The target, a BRCT domain-containing protein from Bacteroidaceae: MRILGGKGIVITGNFSIEREEIKTFLMKIGGQIKSGITGKVDFVFAGEDCGWSKIQKINDLNQSKKANIRILNEADLNYLIKKYGI

The starting binder, a nanobody: QVQLQESGGGLVQAGGSLRLSCKASGIILIDYVTTWYRQAPGKERELVALIFLLGGTRTVDSVKGRFTISRDNVQNTVYLEMNNLKPEDTAVYYCNARGIFTPPNYWGQGTQVTVSS

In silico complex, binder last:
């Protein structure tokens, strides 16, 4: 199942899960990993230490209607892995 | 027919407290990332606080320690508890619910908070 089919994803901040495992899972469900937060991003997975400057950038893009970015944390990511993972 | 209804705004003196509510109908807020925004006259709407699906929270630095976002799953309501209010907190406060996989992206109508000096 490709629930993130064609969606742009940024992973930022520290996670307890290894970064490559996160990338592998998200790509397996259809996500496209992006290096920066732009209007082409649909999801940002923000670790606990993610700074407010990145959250503000997401808000600015959403408010100007240049993006519709969803911000999720590691607990949300673990939920998705459990629900849609191996 | 999804509705987000904000309430709890009003006029308060600096240093005072208010608790805003965002009650949802037609959706269950536990399935959404819920955010409080505010908009002062002549300014862009700014993000104030958010609560993740599983209850983690973030707040903007200018209100950290003063504002707390929380969710009551039984009442299907998200709150913004605002303490030590300042005149610069004066704004219309909006509730937003953003779905994870599909857009719907729902907004409330807003509630006015006015902090007098």
């Amino acid at each position: 199942m490709r629930i993130l089919g064609g969606k742009g994803i940024v992973i930022t901040g520290n996670f307890s899960i290894e970064r490559e495992e996160i990338k592998t899972f998200l790509m397996k469900i259809g996500g496209q990993i992006k290096s920066g937060i732009t209007g082409k991003v649909d999801f940002v997975f923000a670790g606990e230490d993610c700074g407010w400057s990145k959250i503000q950038k997401i808000n600015d893009l959403n408010q100007s209607k240049k993006a519709n970015i969803r911000i999720l944390n590691e607990a949300d990511l673990n939920y998705l892995i459990k629900k849609y993972g191996i | 027919q999804v509705q987000l209804q904000e309430s709890g705004g009003g006029l308060v003196q600096a240093g005072g407290s208010l608790r805003l509510s965002c009650k949802a109908s037609g959706i269950i807020l536990i399935d959404y990332v819920t955010t409080w925004y505010r908009q002062a006259p002549g300014k862009e709407r700014e993000l104030v606080a958010l609560i993740f699906l599983l209850g983690g929270t973030r707040t903007v630095d200018s209100v950290k320690g003063r504002f707390t976002i929380s969710r009551d799953n039984v009442q299907n309501t998200v709150y913004l508890e605002m303490n030590n209010l300042k005149p610069e907190d004066t704004a219309v406060y909006y509730c937003n619910a953003r779905g994870i996989f599909t857009p719907p992206n729902y907004w409330g109508q807003g509630t006015q908070v006015t902090v007098s000096s």

The site centres on a target strand, R70, I71 and L72, flanked by the loop residues N68, I69 and N73. Around it lie a helical stretch from W52 to Q63, another bearing A75, D76 and Y79, a hydrophobic patch including I3, F43, L80 and Y84, and the charged K7 and D42. The nanobody's framework meets the first helical stretch, its CDR2 covers the strand and the second, and its CDR3 reaches N68, R70 and the hydrophobic patch.

Every structure and outcome here is computed, and none rests on a binding measurement. Residues are numbered sequentially along each chain, with no antibody numbering scheme. Each mutant is made from, and compared with, the best design so far, called the incumbent.

What does R98Q do in the binder's CDR3, where the arginine hydrogen-bonds to target N68 and lies against R70?

Prediction: The replacement is expected to hurt, and the starting design stays. The mutant has no reliable bound model, so new contacts cannot be described. In this version of the loop, the shorter glutamine may be unable to reproduce the arginine's contacts.

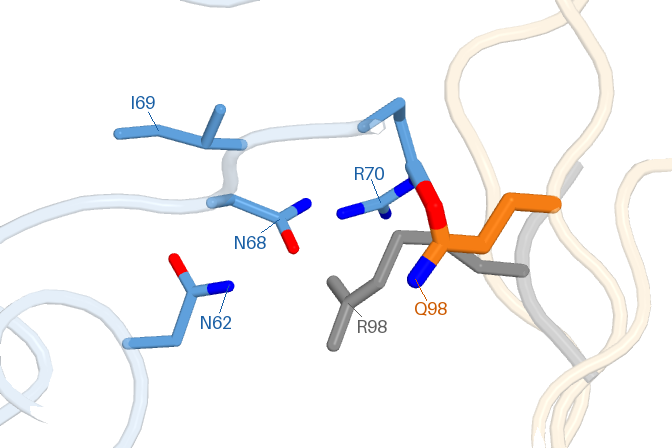
R98Q beside target N62, N68, I69 and R70, with the old side chain gray, the new one orange and target residues blue. In every panel, a dashed line is a polar contact in that particular model; the text follows the consensus of the predictions, so the two can differ.

What if R98Q comes with F52V and L54W in CDR2? Binder F52 rests on target I71, L72, N73 and D76, and binder L54 on target A75.

Prediction: Modelled affinity decreases, and the mutant is set aside. Its placement on the target is uncertain. Valine could leave a gap and tryptophan could crowd the helix, but neither effect can be separated from that of R98Q.

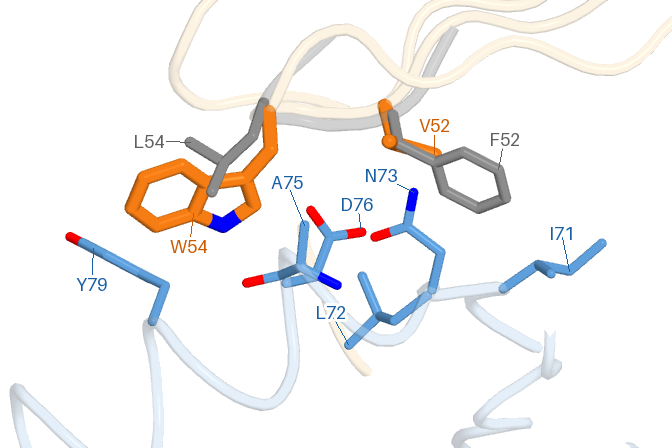
L54W and F52V, overlaid on the incumbent's pose, with target I71, L72, N73, A75, D76 and Y79.

How do L53R, T59L and G99E fare together? Binder L53 leans on target D76, while binder T59 and G99 only graze target W52 and R70, respectively.

Prediction: The trio is predicted to weaken binding and is dropped. No dependable complex emerges. Two new charges at the interface may be hard to accommodate, though any of the three replacements could be responsible.

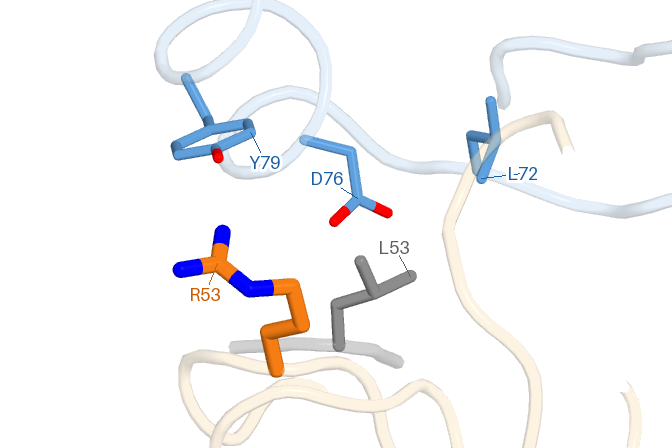
L53R with target L72, D76 and Y79.

What comes of V33I in CDR1, where the binder's valine only just reaches target I71 and L72?

Prediction: The modelled interface improves, and this mutant becomes the incumbent. I33 sits against target R70 and L72. Binder G99 and I100 gain backbone hydrogen bonds to R70, and binder L54 reaches target Y79, although F52 loses touch with target D76. One extra carbon seems to fill a space over the strand and help the neighbouring loops settle.

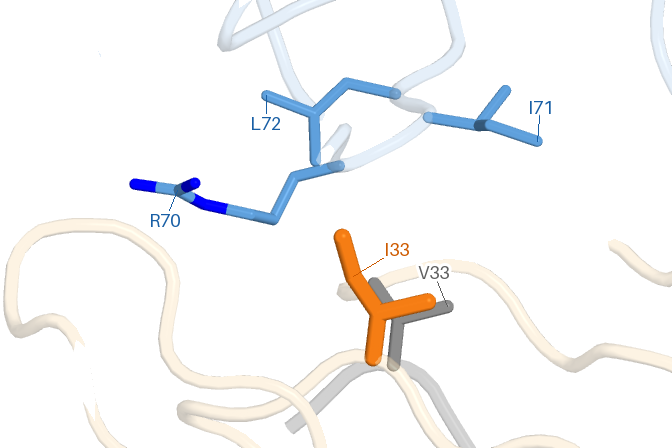
V33I with target R70, I71 and L72.

With I33 in place, how does R98Q fare? The binder's arginine now touches target N62 as well as R70, and still hydrogen-bonds to N68.

Prediction: Computed affinity decreases sharply, so the arginine stays. The mutant cannot be placed with confidence, which suggests that CDR3, as it stands, still depends on that side chain.

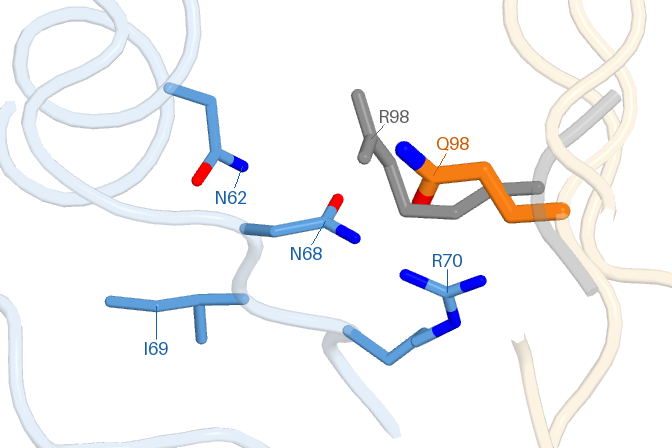
R98Q with target N62, N68, I69 and R70.

What about F101L, at a CDR3 ring that nestles among target I3, L4, L80 and Y84?

Prediction: This is expected to hurt badly, and F101 is retained. No trustworthy bound structure results. Leucine is hydrophobic too, so the likely lesson concerns size and shape: a broad, flat ring can span a patch that a smaller, branched side chain cannot.

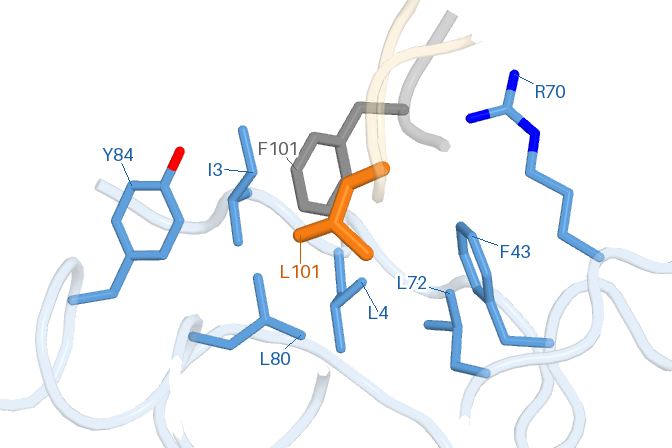
F101L with target I3, L4, F43, R70, L72, L80 and Y84.

And the opposite exchange in CDR2, L54F? The binder's leucine lies against target A75 and Y79, with a backbone hydrogen bond to D76.

Prediction: The modelled interface deteriorates severely, and the incumbent stands. With no convincing pose to inspect, we can only infer that a rigid ring fits poorly against this helix, which would also agree with the earlier mutant containing L54W.

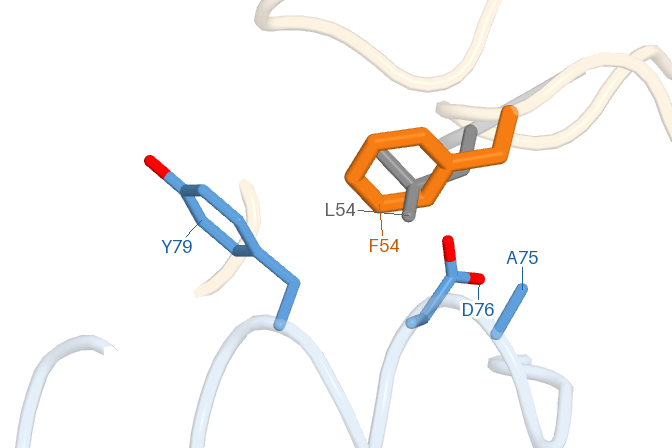
L54F with target A75, D76 and Y79.

What does L53R do alone? Binder L53 contacts target D76 and Y79, and its backbone hydrogen-bonds to D76.

Prediction: It is predicted to weaken binding greatly and is not kept. One might picture a salt bridge to D76, but there is no reliable complex to support one. Leucine's fit against the helix probably matters more than the chance to pair opposite charges.

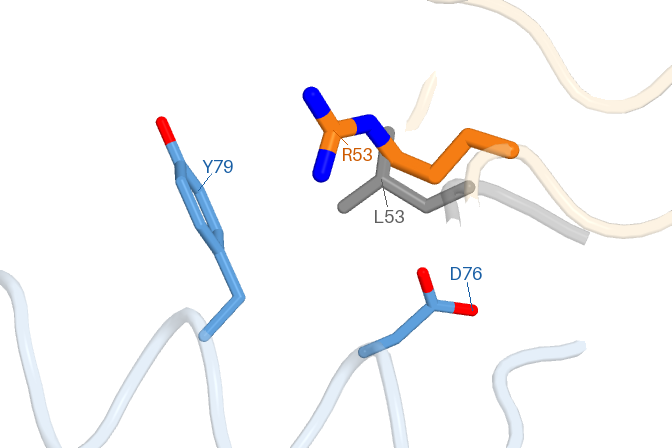
L53R with target D76 and Y79.

What follows from P104A, at a CDR3 proline that makes no lasting contact with the target?

Prediction: The replacement is expected to help, and it joins the incumbent. A104 merely brushes target N68, but binder T102 gains a backbone hydrogen bond to target R70, while binder I100 loses contact with target F43. Removing proline's constraint on the backbone may let the loop lie more comfortably along the strand.

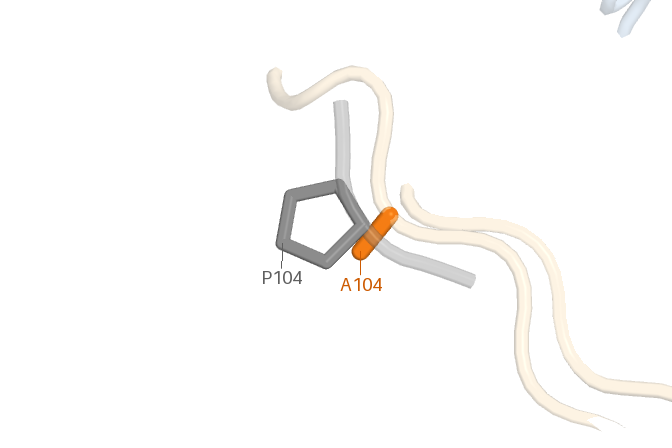
P104A, with no target residue near enough to draw.

How about G99A, where the binder's glycine makes a backbone hydrogen bond to target R70?

Prediction: Modelled affinity increases, and A99 is carried forward. The hydrogen bond persists, and binder I100 returns to target F43. Since alanine adds no contact of its own, it may act by narrowing the range of shapes the loop can adopt.

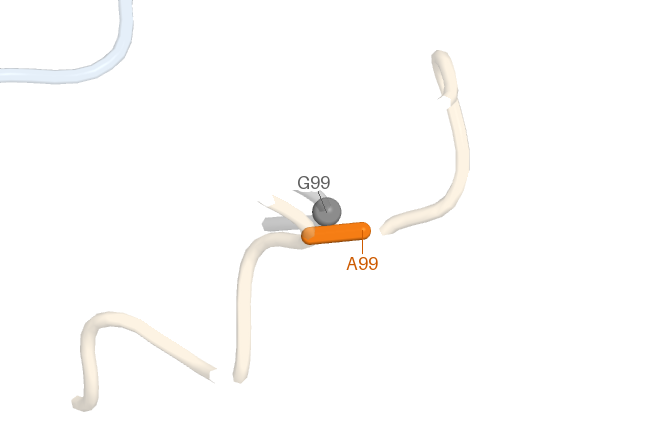
G99A, with no target residue within drawing distance.

What happens with T102S, where the binder's threonine only skims target R70?

Prediction: Expected affinity is about unchanged, so T102 stays. Serine lightly touches target N68 and R70. Binder I33 slips off R70, A99 loses its backbone bond to it, and binder L53 no longer packs against target D76. These losses do not explain the even result.

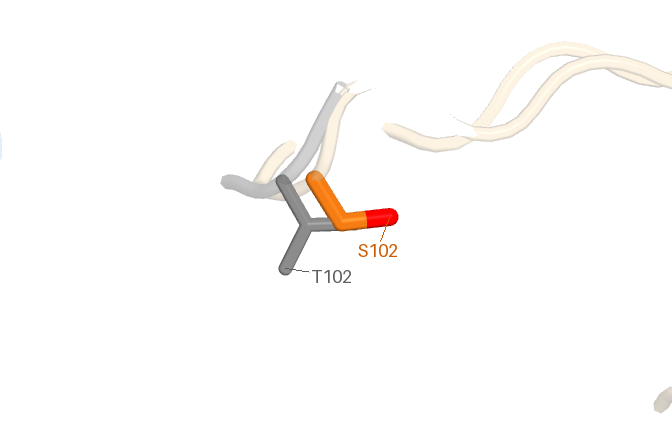
T102S, with no target residue close enough to show.

What is the effect of R58L in CDR2? The binder's arginine hydrogen-bonds to the backbone of target C50 and touches I55.

Prediction: The modelled interface deteriorates, and R58 remains. Leucine rests on target W52 and I55 but cannot make the hydrogen bond. Binder L50 gains contact with target I71, while binder I33 loses target R70 and binder Y37 loses its packing against target N59 and Q63. The added hydrophobic contact apparently falls short of repaying these losses.

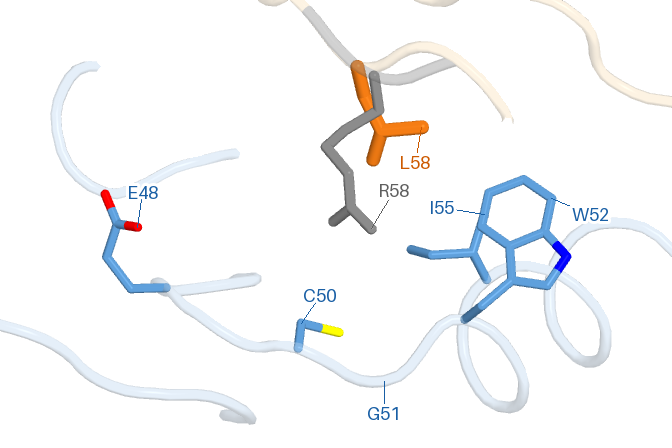
R58L with target E48, C50, G51, W52 and I55.

Where do L54M and I100V lead? Binder L54 touches target A75 and Y79, and binder I100 touches target F43 and R70. Their backbones hydrogen-bond to D76 and R70, respectively.

Prediction: The pair is predicted to strengthen binding, and both enter the incumbent. Both backbone bonds survive. M54 keeps the leucine's contacts and adds packing against target D76, while V100 shifts its packing to target L72. Flexible methionine may follow the helix as a ring could not, but the credit cannot be divided between the two replacements.

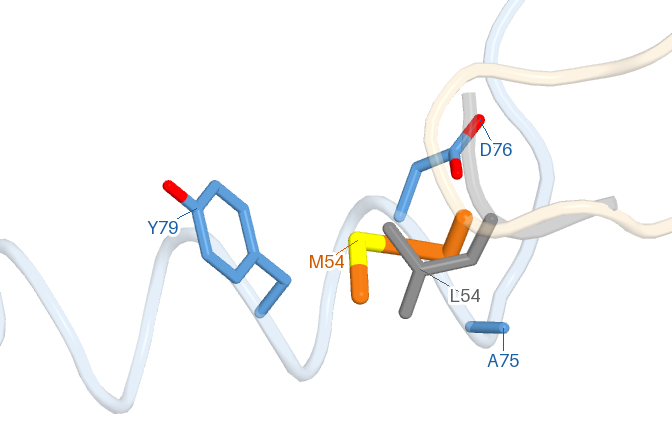
L54M with target A75, D76 and Y79.

What of F52N with R98T? Binder F52 covers target I71, L72 and N73, while binder R98 contacts target N62 and R70 and hydrogen-bonds to N68.

Prediction: Computed affinity decreases steeply, and neither replacement is kept. The binding geometry is left unresolved. Shrinking both side chains plausibly removes support from CDR2 and CDR3 at once, though the share of each is unknown.

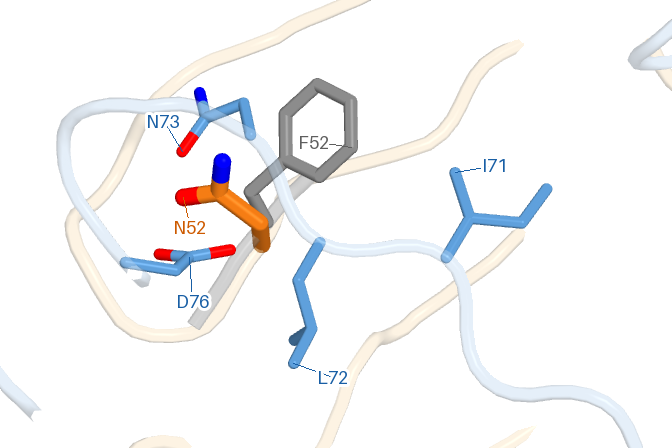
F52N, superimposed on the incumbent's pose, with target I71, L72, N73 and D76.

Suppose the replacements are F52L and R58Y: what then? Binder F52 lies over target I71, L72 and N73, and binder R58 bonds to the backbone of target C50 and now touches target W52.

Prediction: The modelled interface holds roughly level, and the incumbent is unchanged. L52 keeps the ring's partners, and Y58 lies against target W52 and I55 without the C50 bond. Binder I33 trades target L72 for I71, and binder L53 and P103 lose backbone bonds to target D76 and N68, respectively. Both new side chains may be adequate substitutes, or a gain from one may mask a loss from the other.

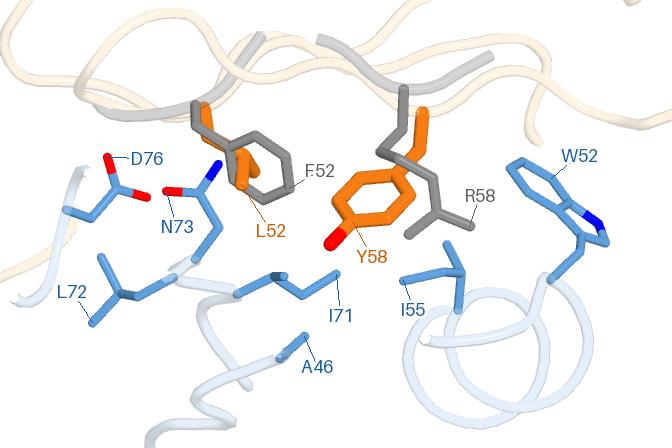
R58Y and F52L with target A46, W52, I55, I71, L72, N73 and D76.

How does the binder respond to I30S, R98Q and P103D together? I30 has no stable target contact, R98 touches target N62 and R70 and bonds to N68, and P103 makes a backbone hydrogen bond to N68.

Prediction: The combination is expected to help, and all three are carried forward. Q98 hydrogen-bonds to target N68 and the backbone of I69 while resting on R70. D103 keeps the backbone bond and forms salt bridges with target K7 and R70, though it sits near the like-charged D42. Binder N105 now touches and hydrogen-bonds to N68, V100 loses its backbone bond to R70, and S30 makes no lasting contact.

Glutamine at 98 was unfavorable alone in earlier designs, so its surroundings seem to matter. The remodelled loop may position it better, or the salt bridges may outweigh its cost. This mutant isolates neither explanation.

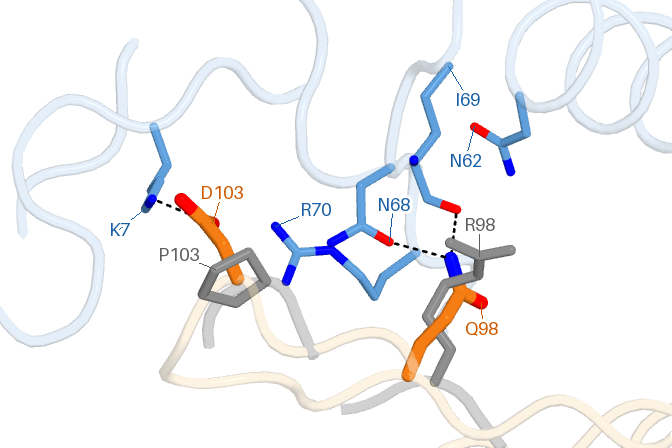
R98Q and P103D with target K7, N62, N68, I69 and R70.

What results from F52Y with A104P? Binder F52 still covers target I71, L72 and N73, and binder A104 makes glancing contact with target N68.

Prediction: Together they are predicted to weaken binding, and both are discarded. Y52 keeps the same partners, and P104 has no persistent one. Binder R45 gains packing against target Q63, binder N105 loses its packing against N68, and binder D103 is no longer close to target D42. Restoring proline may undo the earlier benefit of P104A, although tyrosine's hydroxyl could also contribute.

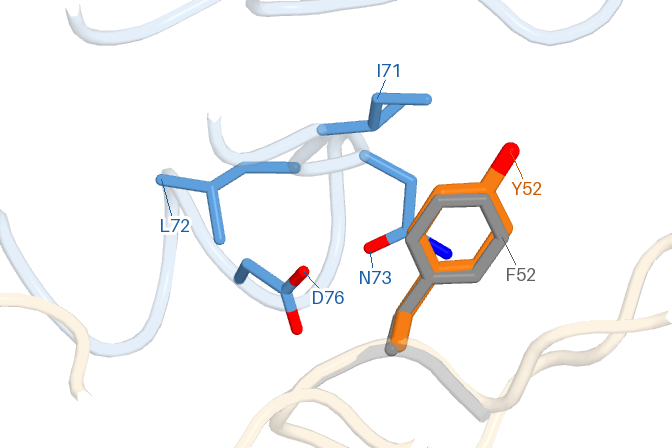
F52Y with target I71, L72, N73 and D76.

What do I33R, L53V and R58G do together? Binder I33 rests on target R70 and L72. Binder L53 touches target Y79 and makes a backbone bond to D76, and binder R58 bonds to the backbone of target C50.

Prediction: The modelled interface deteriorates drastically, leaving the incumbent in place. No credible bound arrangement is found. Arginine beside target R70 could be repelled, valine may fall short of Y79, and glycine has no side chain to reach C50, but these possible causes cannot be told apart.

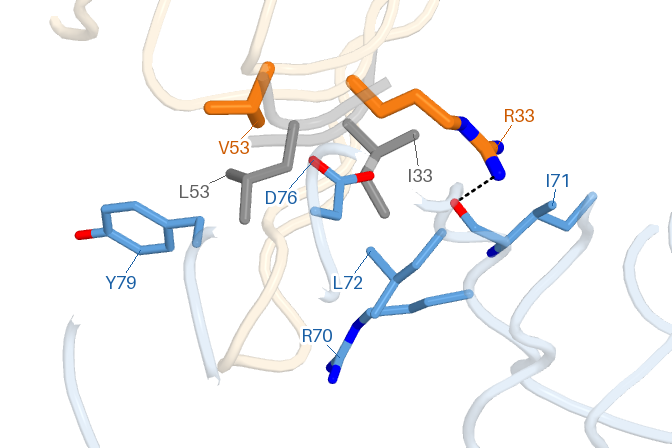
I33R and L53V with target R70, I71, L72, D76 and Y79.

The best design overall carries I30S, V33I, L54M, R98Q, G99A, I100V, P103D and P104A, and is predicted to bind far better than the starting nanobody.

Its sequence: QVQLQESGGGLVQAGGSLRLSCKASGIILSDYITTWYRQAPGKERELVALIFLMGGTRTVDSVKGRFTISRDNVQNTVYLEMNNLKPEDTAVYYCNAQAVFTDANYWGQGTQVTVSS

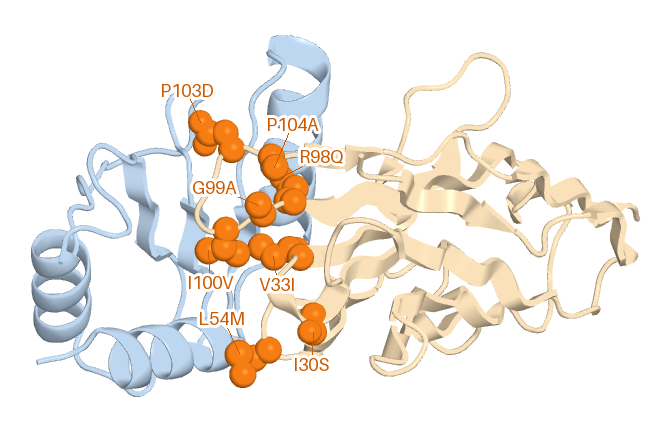
The whole final complex, with the target pale blue, the binder pale orange and side chains that differ from the start as orange spheres.

What, then, does this target want from a binder? The predictions favor hydrophobic cover for its strand, with isoleucine at binder position 33 and phenylalanine, or possibly leucine, at 52. They favor an aromatic ring at 101 for the patch formed by target I3, L80 and Y84. Against target A75, D76 and Y79, they prefer leucine at 53 and a flexible, nonaromatic side chain such as methionine at 54, which arrived together with valine at 100. Arginine at 58 reaches the backbone of target C50, while the framework meets target W52, N59 and Q63.

Around target K7, N68 and R70, the predictions favor a polar CDR3 surface with backbone hydrogen bonds. The best loop has alanines at 99 and 104, and pairs glutamine at 98 with aspartate at 103, a pairing supported only in combination. The predictions argue against leucine at 58 or 101, arginine at 53, an aromatic ring at 54, proline at 104, and shortening R98 in an otherwise unchanged CDR3.